The binder covers a largely helical face of a MerR family transcriptional regulator from Alphaproteobacteria, where exposed hydrophobic side chains lie beside an arginine-rich loop.

Target sequence: MSARDISIGEAARQSGVKVPTIRFYEQIGLLPEPPRSKGNRRQYDERDLSRLAFIRHARELGFEVADIRELLTLTERPQSSCHEADSIAVRHLRETEERIAKLQSLRRELKRMVEECGHGKVCECRVIQVLADHNRCQGDAH

The starting design is an 88-residue minibinder: GLSPKQRAQVAALAAKTQLVQAGVITLDAFEVISDELAPDDVENEEIWELEKRLVGQRPPRSAVRAVRRVARRNGLLDDNDSGFDRFL

In silico complex, binder last:
Amino acid sequence: MSARDISIGEAARQSGVKVPTIRFYEQIGLLPEPPRSKGNRRQYDERDLSRLAFIRHARELGFEVADIRELLTLTERPQSSCHEADSIAVRHLRETEERIAKLQSLRRELKRMVEECGHGKVCECRVIQVLADHNRCQGDAH
Amino acid sequence: GLSPKQRAQVAALAAKTQLVQAGVITLDAFEVISDELAPDDVENEEIWELEKRLVGQRPPRSAVRAVRRVARRNGLLDDNDSGFDRFL
Repeated sequence: MSARDISIGEAARQSGVKVPTIRFYEQIGLLPEPPRSKGNRRQYDERDLSRLAFIRHARELGFEVADIRELLTLTERPQSSCHEADSIAVRHLRETEERIAKLQSLRRELKRMVEECGHGKVCECRVIQVLADHNRCQGDAH
Repeated sequence: GLSPKQRAQVAALAAKTQLVQAGVITLDAFEVISDELAPDDVENEEIWELEKRLVGQRPPRSAVRAVRRVARRNGLLDDNDSGFDRFL
């Protein structure tokens, strides 16, 4: 950890996490508050950058802050954490699979509409009819 | 010292933190509005110290309204903003 004097601006640049977001993570305890230099400037190190990268990647996978906090806690106990981390990931995977199934159903509906238009005229096209009367599609909870 | 504008900006940033923690706005929305709310001098340590102190206090209603306004302007709220009412 030889680079302990990384500024917040440099940490943002290297991690891809914006400065206000780094400060947010410190305020909520996802990132420990770094020590200060003699010039009263925050000093981040490679462990801080690795933690920021971990948080960013978890968010890119769709994990919520509450789950990320728990995963970070588990990284501090590597021998005891496998089941807990696994259950968080399994739950997230199931939620993701549910969203995929809904999108696949939508894809099938759109494909069917497109095929119907491919054999008919625009005035008979289901896609055009649905888009032209968007308000009739609102409120259907199916 | 911080100007009155800078103090208002920091209060909004601190309120934003509490609103995310309470589930009123999402973390994705937080990042979008952080760009708009942030003061120009983001490396100013006085800003950080004030923000840290304010996060420990109930946010002023004006700060909560500022966050709601920016989030609404960016299309990040549904038509139901009752979650903000807990802070107003």

Binder helices 1 and 2 surround target F24, while helix 3 runs past target R23 toward the loop bearing R36 and R42. All structures and effects here are computed, not measured. Each mutant is built on the parent, meaning the best binder so far, and compared with it.

The first mutant, L27M+E45R, changes a helix 2 leucine lying against target F24 and R59, and a helix 3 glutamate paired with target R36 and R42. The model expects binding to fall. It cannot place the binder reliably, though an arginine among arginines plausibly brings repulsion.

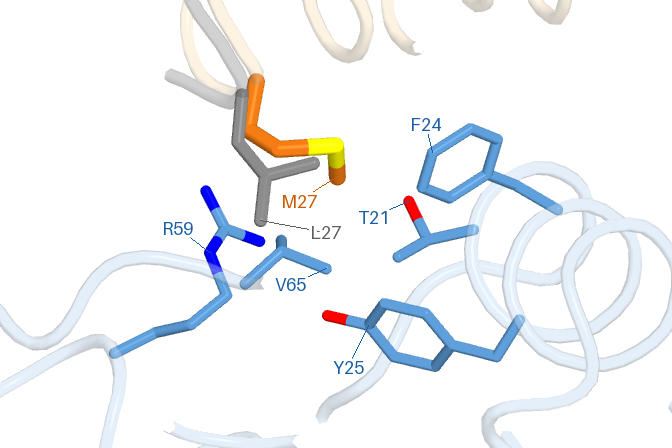
L27M near target F24 and R59, with the old side chain gray, the new one orange and target residues blue. Each close-up shows one of several predicted models, with close polar atoms joined by dashes; only those that persist from model to model count as bonds in the text.

E31D+E45Q neutralizes that same glutamate and shortens E31 on helix 2, which hydrogen-bonds to target T21 and pairs with R59. Predicted binding is far looser than the parent's. No dependable pose emerges, perhaps because two separate charged anchors are disturbed together.

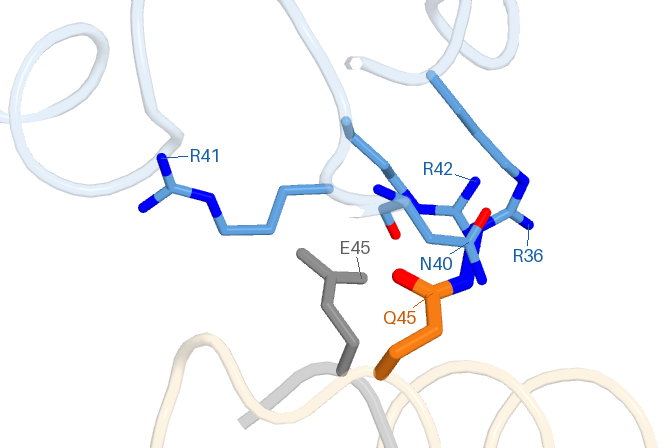
E45Q beside target R36, N40, R41 and R42.

E43Q+E49Q alters a loop glutamate touching target I8 and the G9 backbone, and a helix 3 glutamate paired with target R36 but close to E33. Scoring suggests poorer binding. The docking is uncertain; losing negative charge near a basic surface may outweigh any relief from target E33.

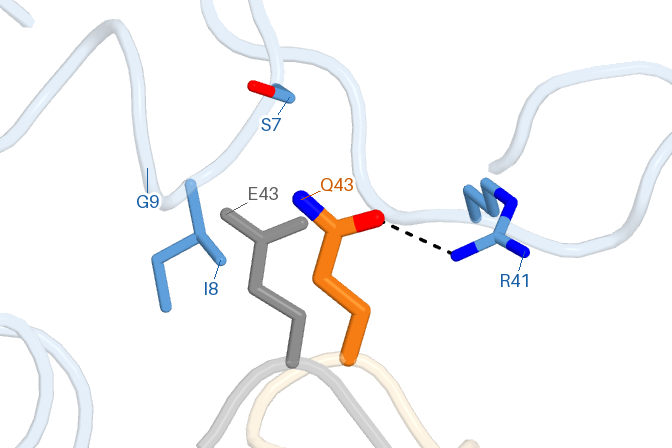
E43Q beside target S7, I8, G9 and R41.

Q6L+E51F+D81E changes two positions without steady target contacts, plus a helix 3 glutamate salt-bridged to target R23. The model expects binding to rise, and this becomes the parent. F51 lies against target R23, binder W48 gains target V19, and binder E43 bonds to target S7, while a few other contacts lapse. An aromatic ring can suit arginine's flat charged group, but the three mutations cannot be separated.

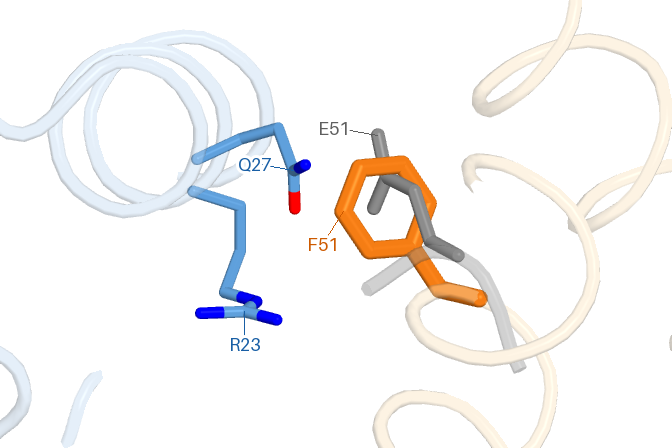
E51F beside target R23 and Q27.

L13E+E43M replaces a helix 1 leucine touching target P20 and the loop glutamate bonded to target S7 and G9. Against the new parent, it produces much looser predicted binding. E13 pairs with target R23, but M43 only grazes target I8, and binder E45 loses its bridge to target R42. Methionine's inability to keep the loop's hydrogen bonds probably contributes.

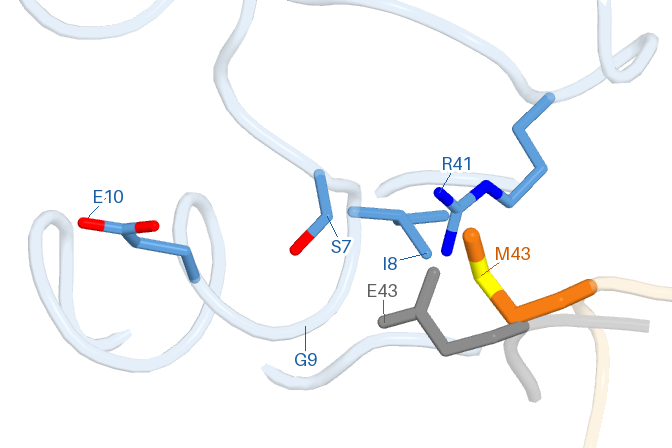
E43M near target S7, I8 and G9.

Q21I+D28Q changes a helix 1 contact with target I28 and a helix 2 salt bridge to target R59. Scoring suggests far poorer binding. With no trustworthy placement, the lost charge is only a candidate explanation.

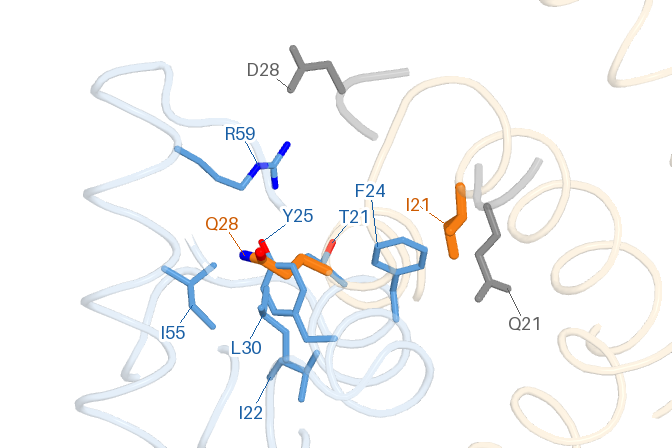
Q21I and D28Q overlaid on the parent's pose, with target F24, Y25 and R59.

F30H+E45D replaces a helix 2 ring resting on target P20 and F24, and shortens the glutamate bridging target R36 and R42. The model expects binding to fall sharply. The pose is unresolved; histidine may be too polar for that patch, or aspartate too short for the arginines.

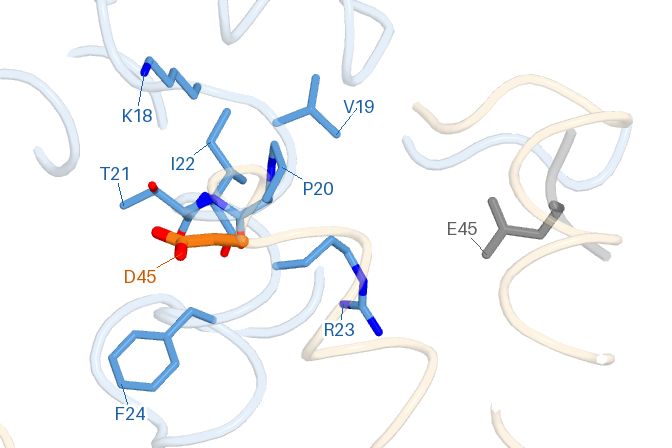
E45D overlaid on the parent's pose, with target K18 through F24.

E31Y+V55N removes the glutamate linking target K18, T21 and R59, and a helix 3 valine against target Q27. Computed binding is much looser. No clear arrangement results, but tyrosine cannot replace the salt bridge and may crowd the site.

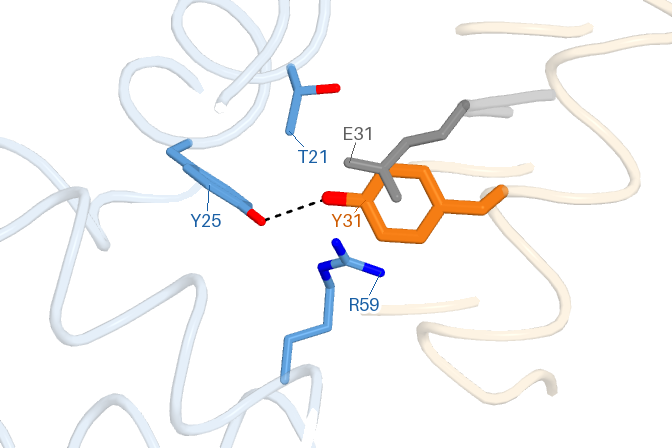
E31Y near target T21, Y25 and R59.

T17H+E43D enlarges a helix 1 threonine on target F24 and shortens the glutamate reaching target S7 and G9. Scoring points to much poorer binding. The geometry is uncertain, so crowding and lost reach both remain possible.

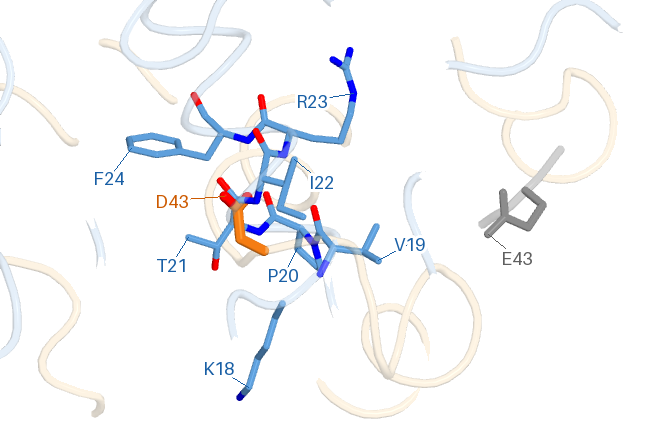
E43D superimposed on the parent's pose, with target K18 through F24.

K16Q+D78G changes helix 1 and loop residues that have no steady target partner. The model expects binding to rise, and both mutations are carried forward. Neither new residue engages the target, and binder E31 loses a backbone hydrogen bond with target K18, so the contacts do not explain the gain.

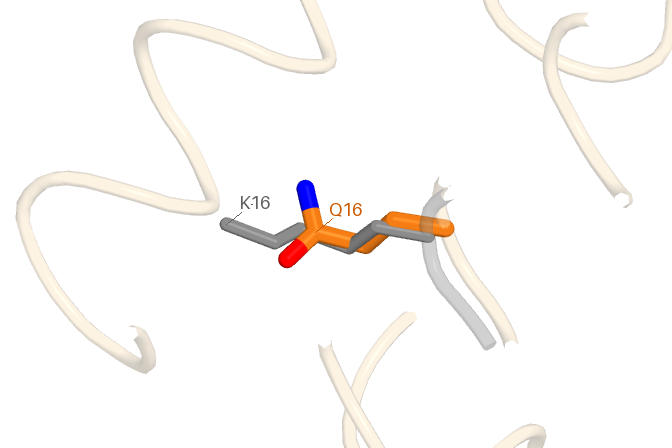
K16Q, with no target residue close enough to draw.

L13V+E45A trims the leucine on target P20 and the glutamate that now pairs with target R36, leans on R41 and bonds to the R42 backbone. Predicted binding is far looser than the updated parent's. V13 loses steady contact and A45 only brushes target R36 and N40, suggesting that both are too small.

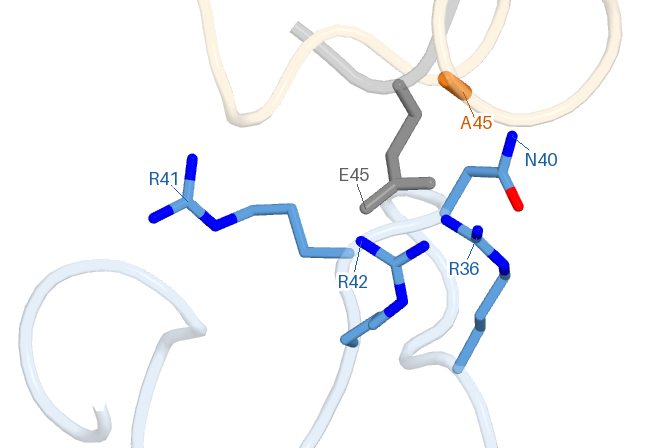
E45A facing target R36, N40, R41 and R42.

E45R+V55L reverses the charge facing target R36 and enlarges the valine on target Q27. Scoring suggests far poorer binding. L55 keeps its contact, whereas R45 sits close to target R36, making repulsion the likelier cause.

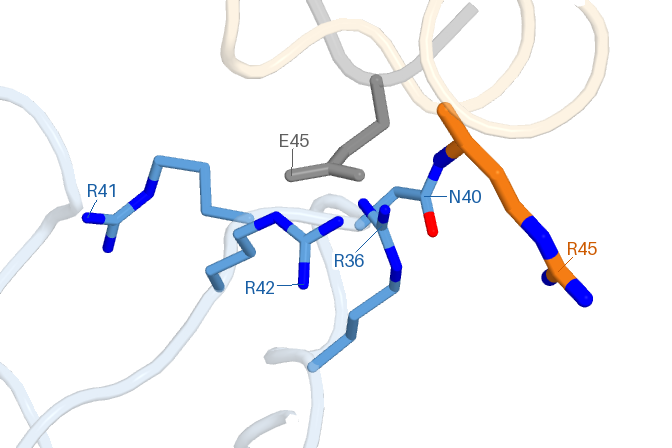
E45R near target R36, N40, R41 and R42.

L13E+E45Q revisits the leucine on target P20 and the glutamate paired with target R36. The model expects binding to fall. E13 keeps its contact and pairs with target R23, while Q45 bonds to the target N40 backbone. These apparently fail to repay the lost salt bridges to target R36 and, from binder K52, to target E33.

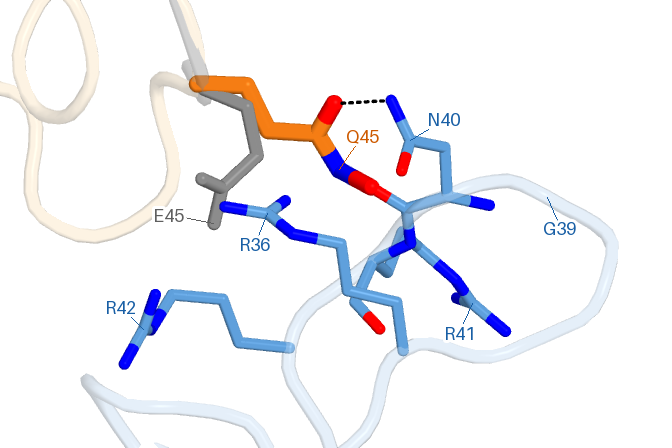
E45Q with target R36 and G39 through R42.

V20I+S34Q+K52H changes one residue in each of helices 1 to 3, contacting target F24, P20 and E33 respectively. It produces looser modelled binding. I20 stays on target F24 and Q34 adds target K18 and T21, but H52 has no steady partner. The missing salt bridge may outweigh the added contacts.

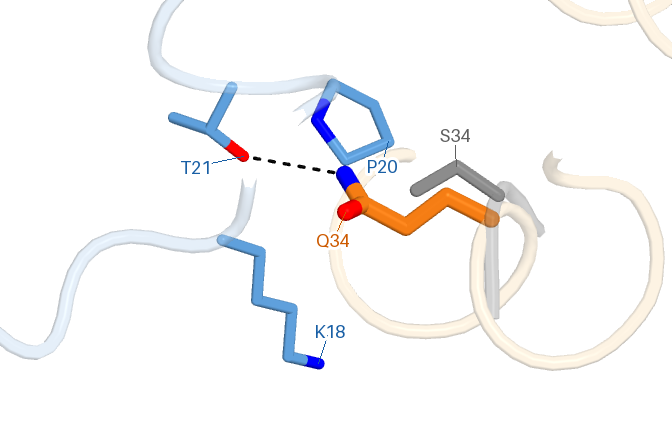
S34Q beside target K18, P20 and T21.

T17G+W48K+F51Y alters the threonine on target F24 and Q27, the helix 3 tryptophan on target V19 and R23, and the phenylalanine sharing that arginine. Scoring indicates much poorer binding. Y51 still rests on target R23, but G17 and K48 scarcely reach the target. Lost packing, with a lysine facing arginine, is the probable cost.

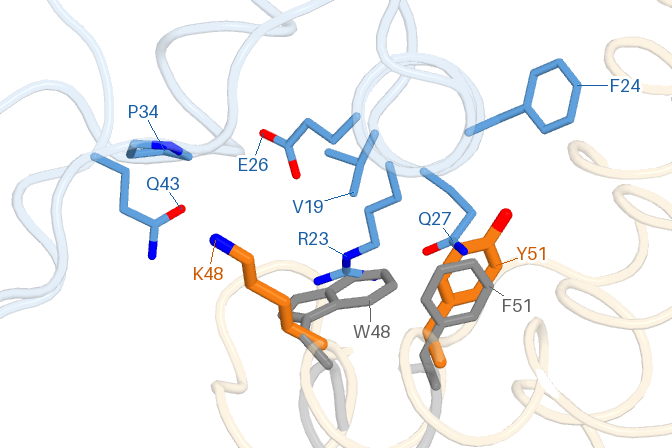
W48K and F51Y near target V19, R23 and Q27.

E45R+F51D changes the glutamate paired with target R36 and the ring on target R23. The model expects binding to drop. D51 pairs with target R23 and bonds to Q27, while R45 merely rests on target N40. The new salt bridge seemingly cannot offset what both positions give up.

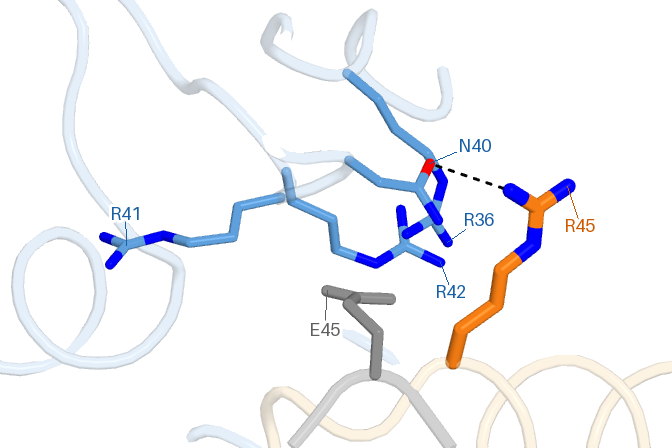
E45R alongside target R36, N40, R41 and R42.

E31R+E45L+F51L replaces the glutamates paired with target R59 and R36, along with the ring on target R23. Computed binding is far looser. The binder finds no reliable position, plausibly because both acids are gone and a positive charge replaces one.

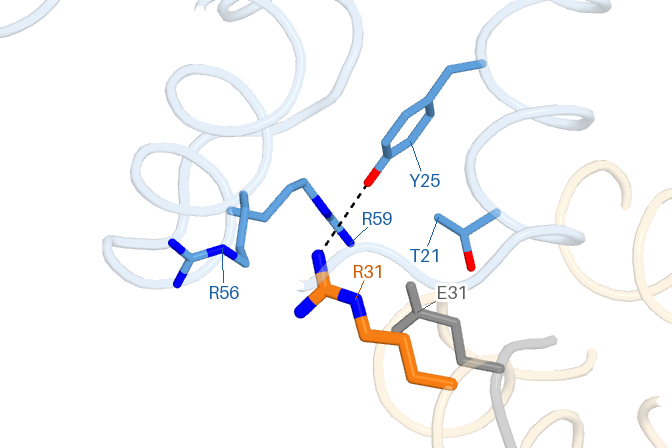
E31R near target T21, Y25, R56 and R59.

L27W+E31N+E45D enlarges the leucine against target F24 and R59 and shortens those same two glutamates, neutralizing one. Scoring suggests much poorer binding. The complex is poorly defined; excess bulk and weakened charge pairing could each contribute.

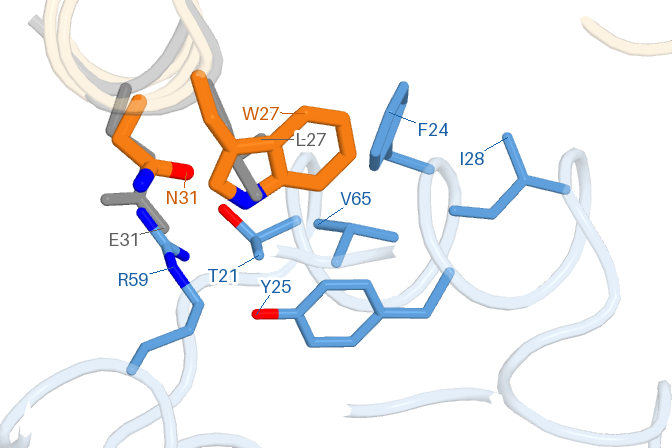
L27W and E31N overlaid on the parent's pose, with target T21, F24 and R59.

V20E+L27I changes two hydrophobic residues that both touch target F24. The model expects binding to fall steeply. Both keep that contact and I27 adds target Y25 and V65, yet binder L13, F30 and S34 all leave target P20. A charge against the ring, or the differently branched isoleucine, may shift the binder.

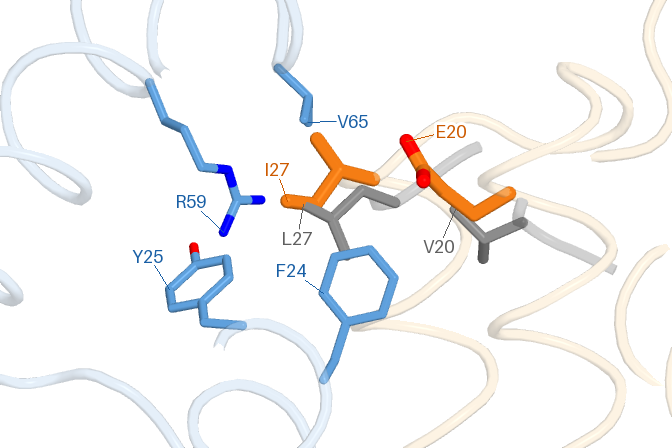
V20E and L27I near target F24, Y25, R59 and V65.

The best design carries Q6L+K16Q+E51F+D78G+D81E and is predicted, with a confident interface, to bind far better than the start.

Final sequence: GLSPKLRAQVAALAAQTQLVQAGVITLDAFEVISDELAPDDVENEEIWELFKRLVGQRPPRSAVRAVRRVARRNGLLGDNESGFDRFL

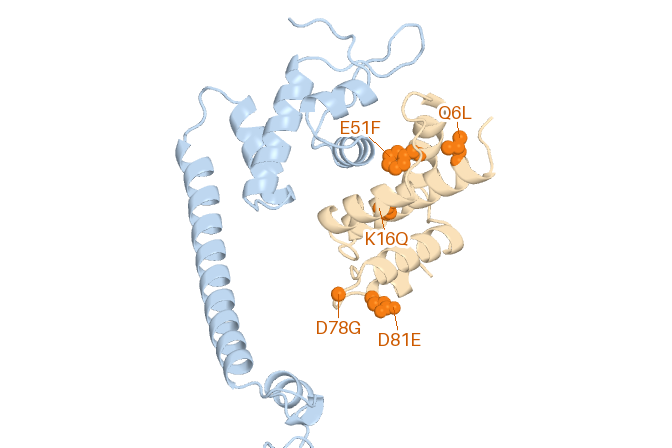
The final complex, with the target pale blue, the binder pale orange and side chains that differ from the start as orange spheres.

The predictions favor a binder with a hydrophobic center and acidic flanks. In the center, binder L13, T17, V20, L27 and F30 cover target P20 and F24 with uncharged side chains, while aromatic W48 and F51 lie against target R23. On one flank, binder D28 and E31 pair with target R59. On the other, binder E43 bonds to target S7 and G9, binder E45 meets target R36, and binder K52 supplies a positive partner for target E33.

Every mutant that replaces the glutamate at binder position 31, 43 or 45 is predicted to bind worse, even with aspartate, although each also carries other mutations. The predictions therefore favor keeping both length and charge there. They argue against putting positive residues opposite the target's arginines, shrinking or charging the central side chains, and trading established contacts for new ones.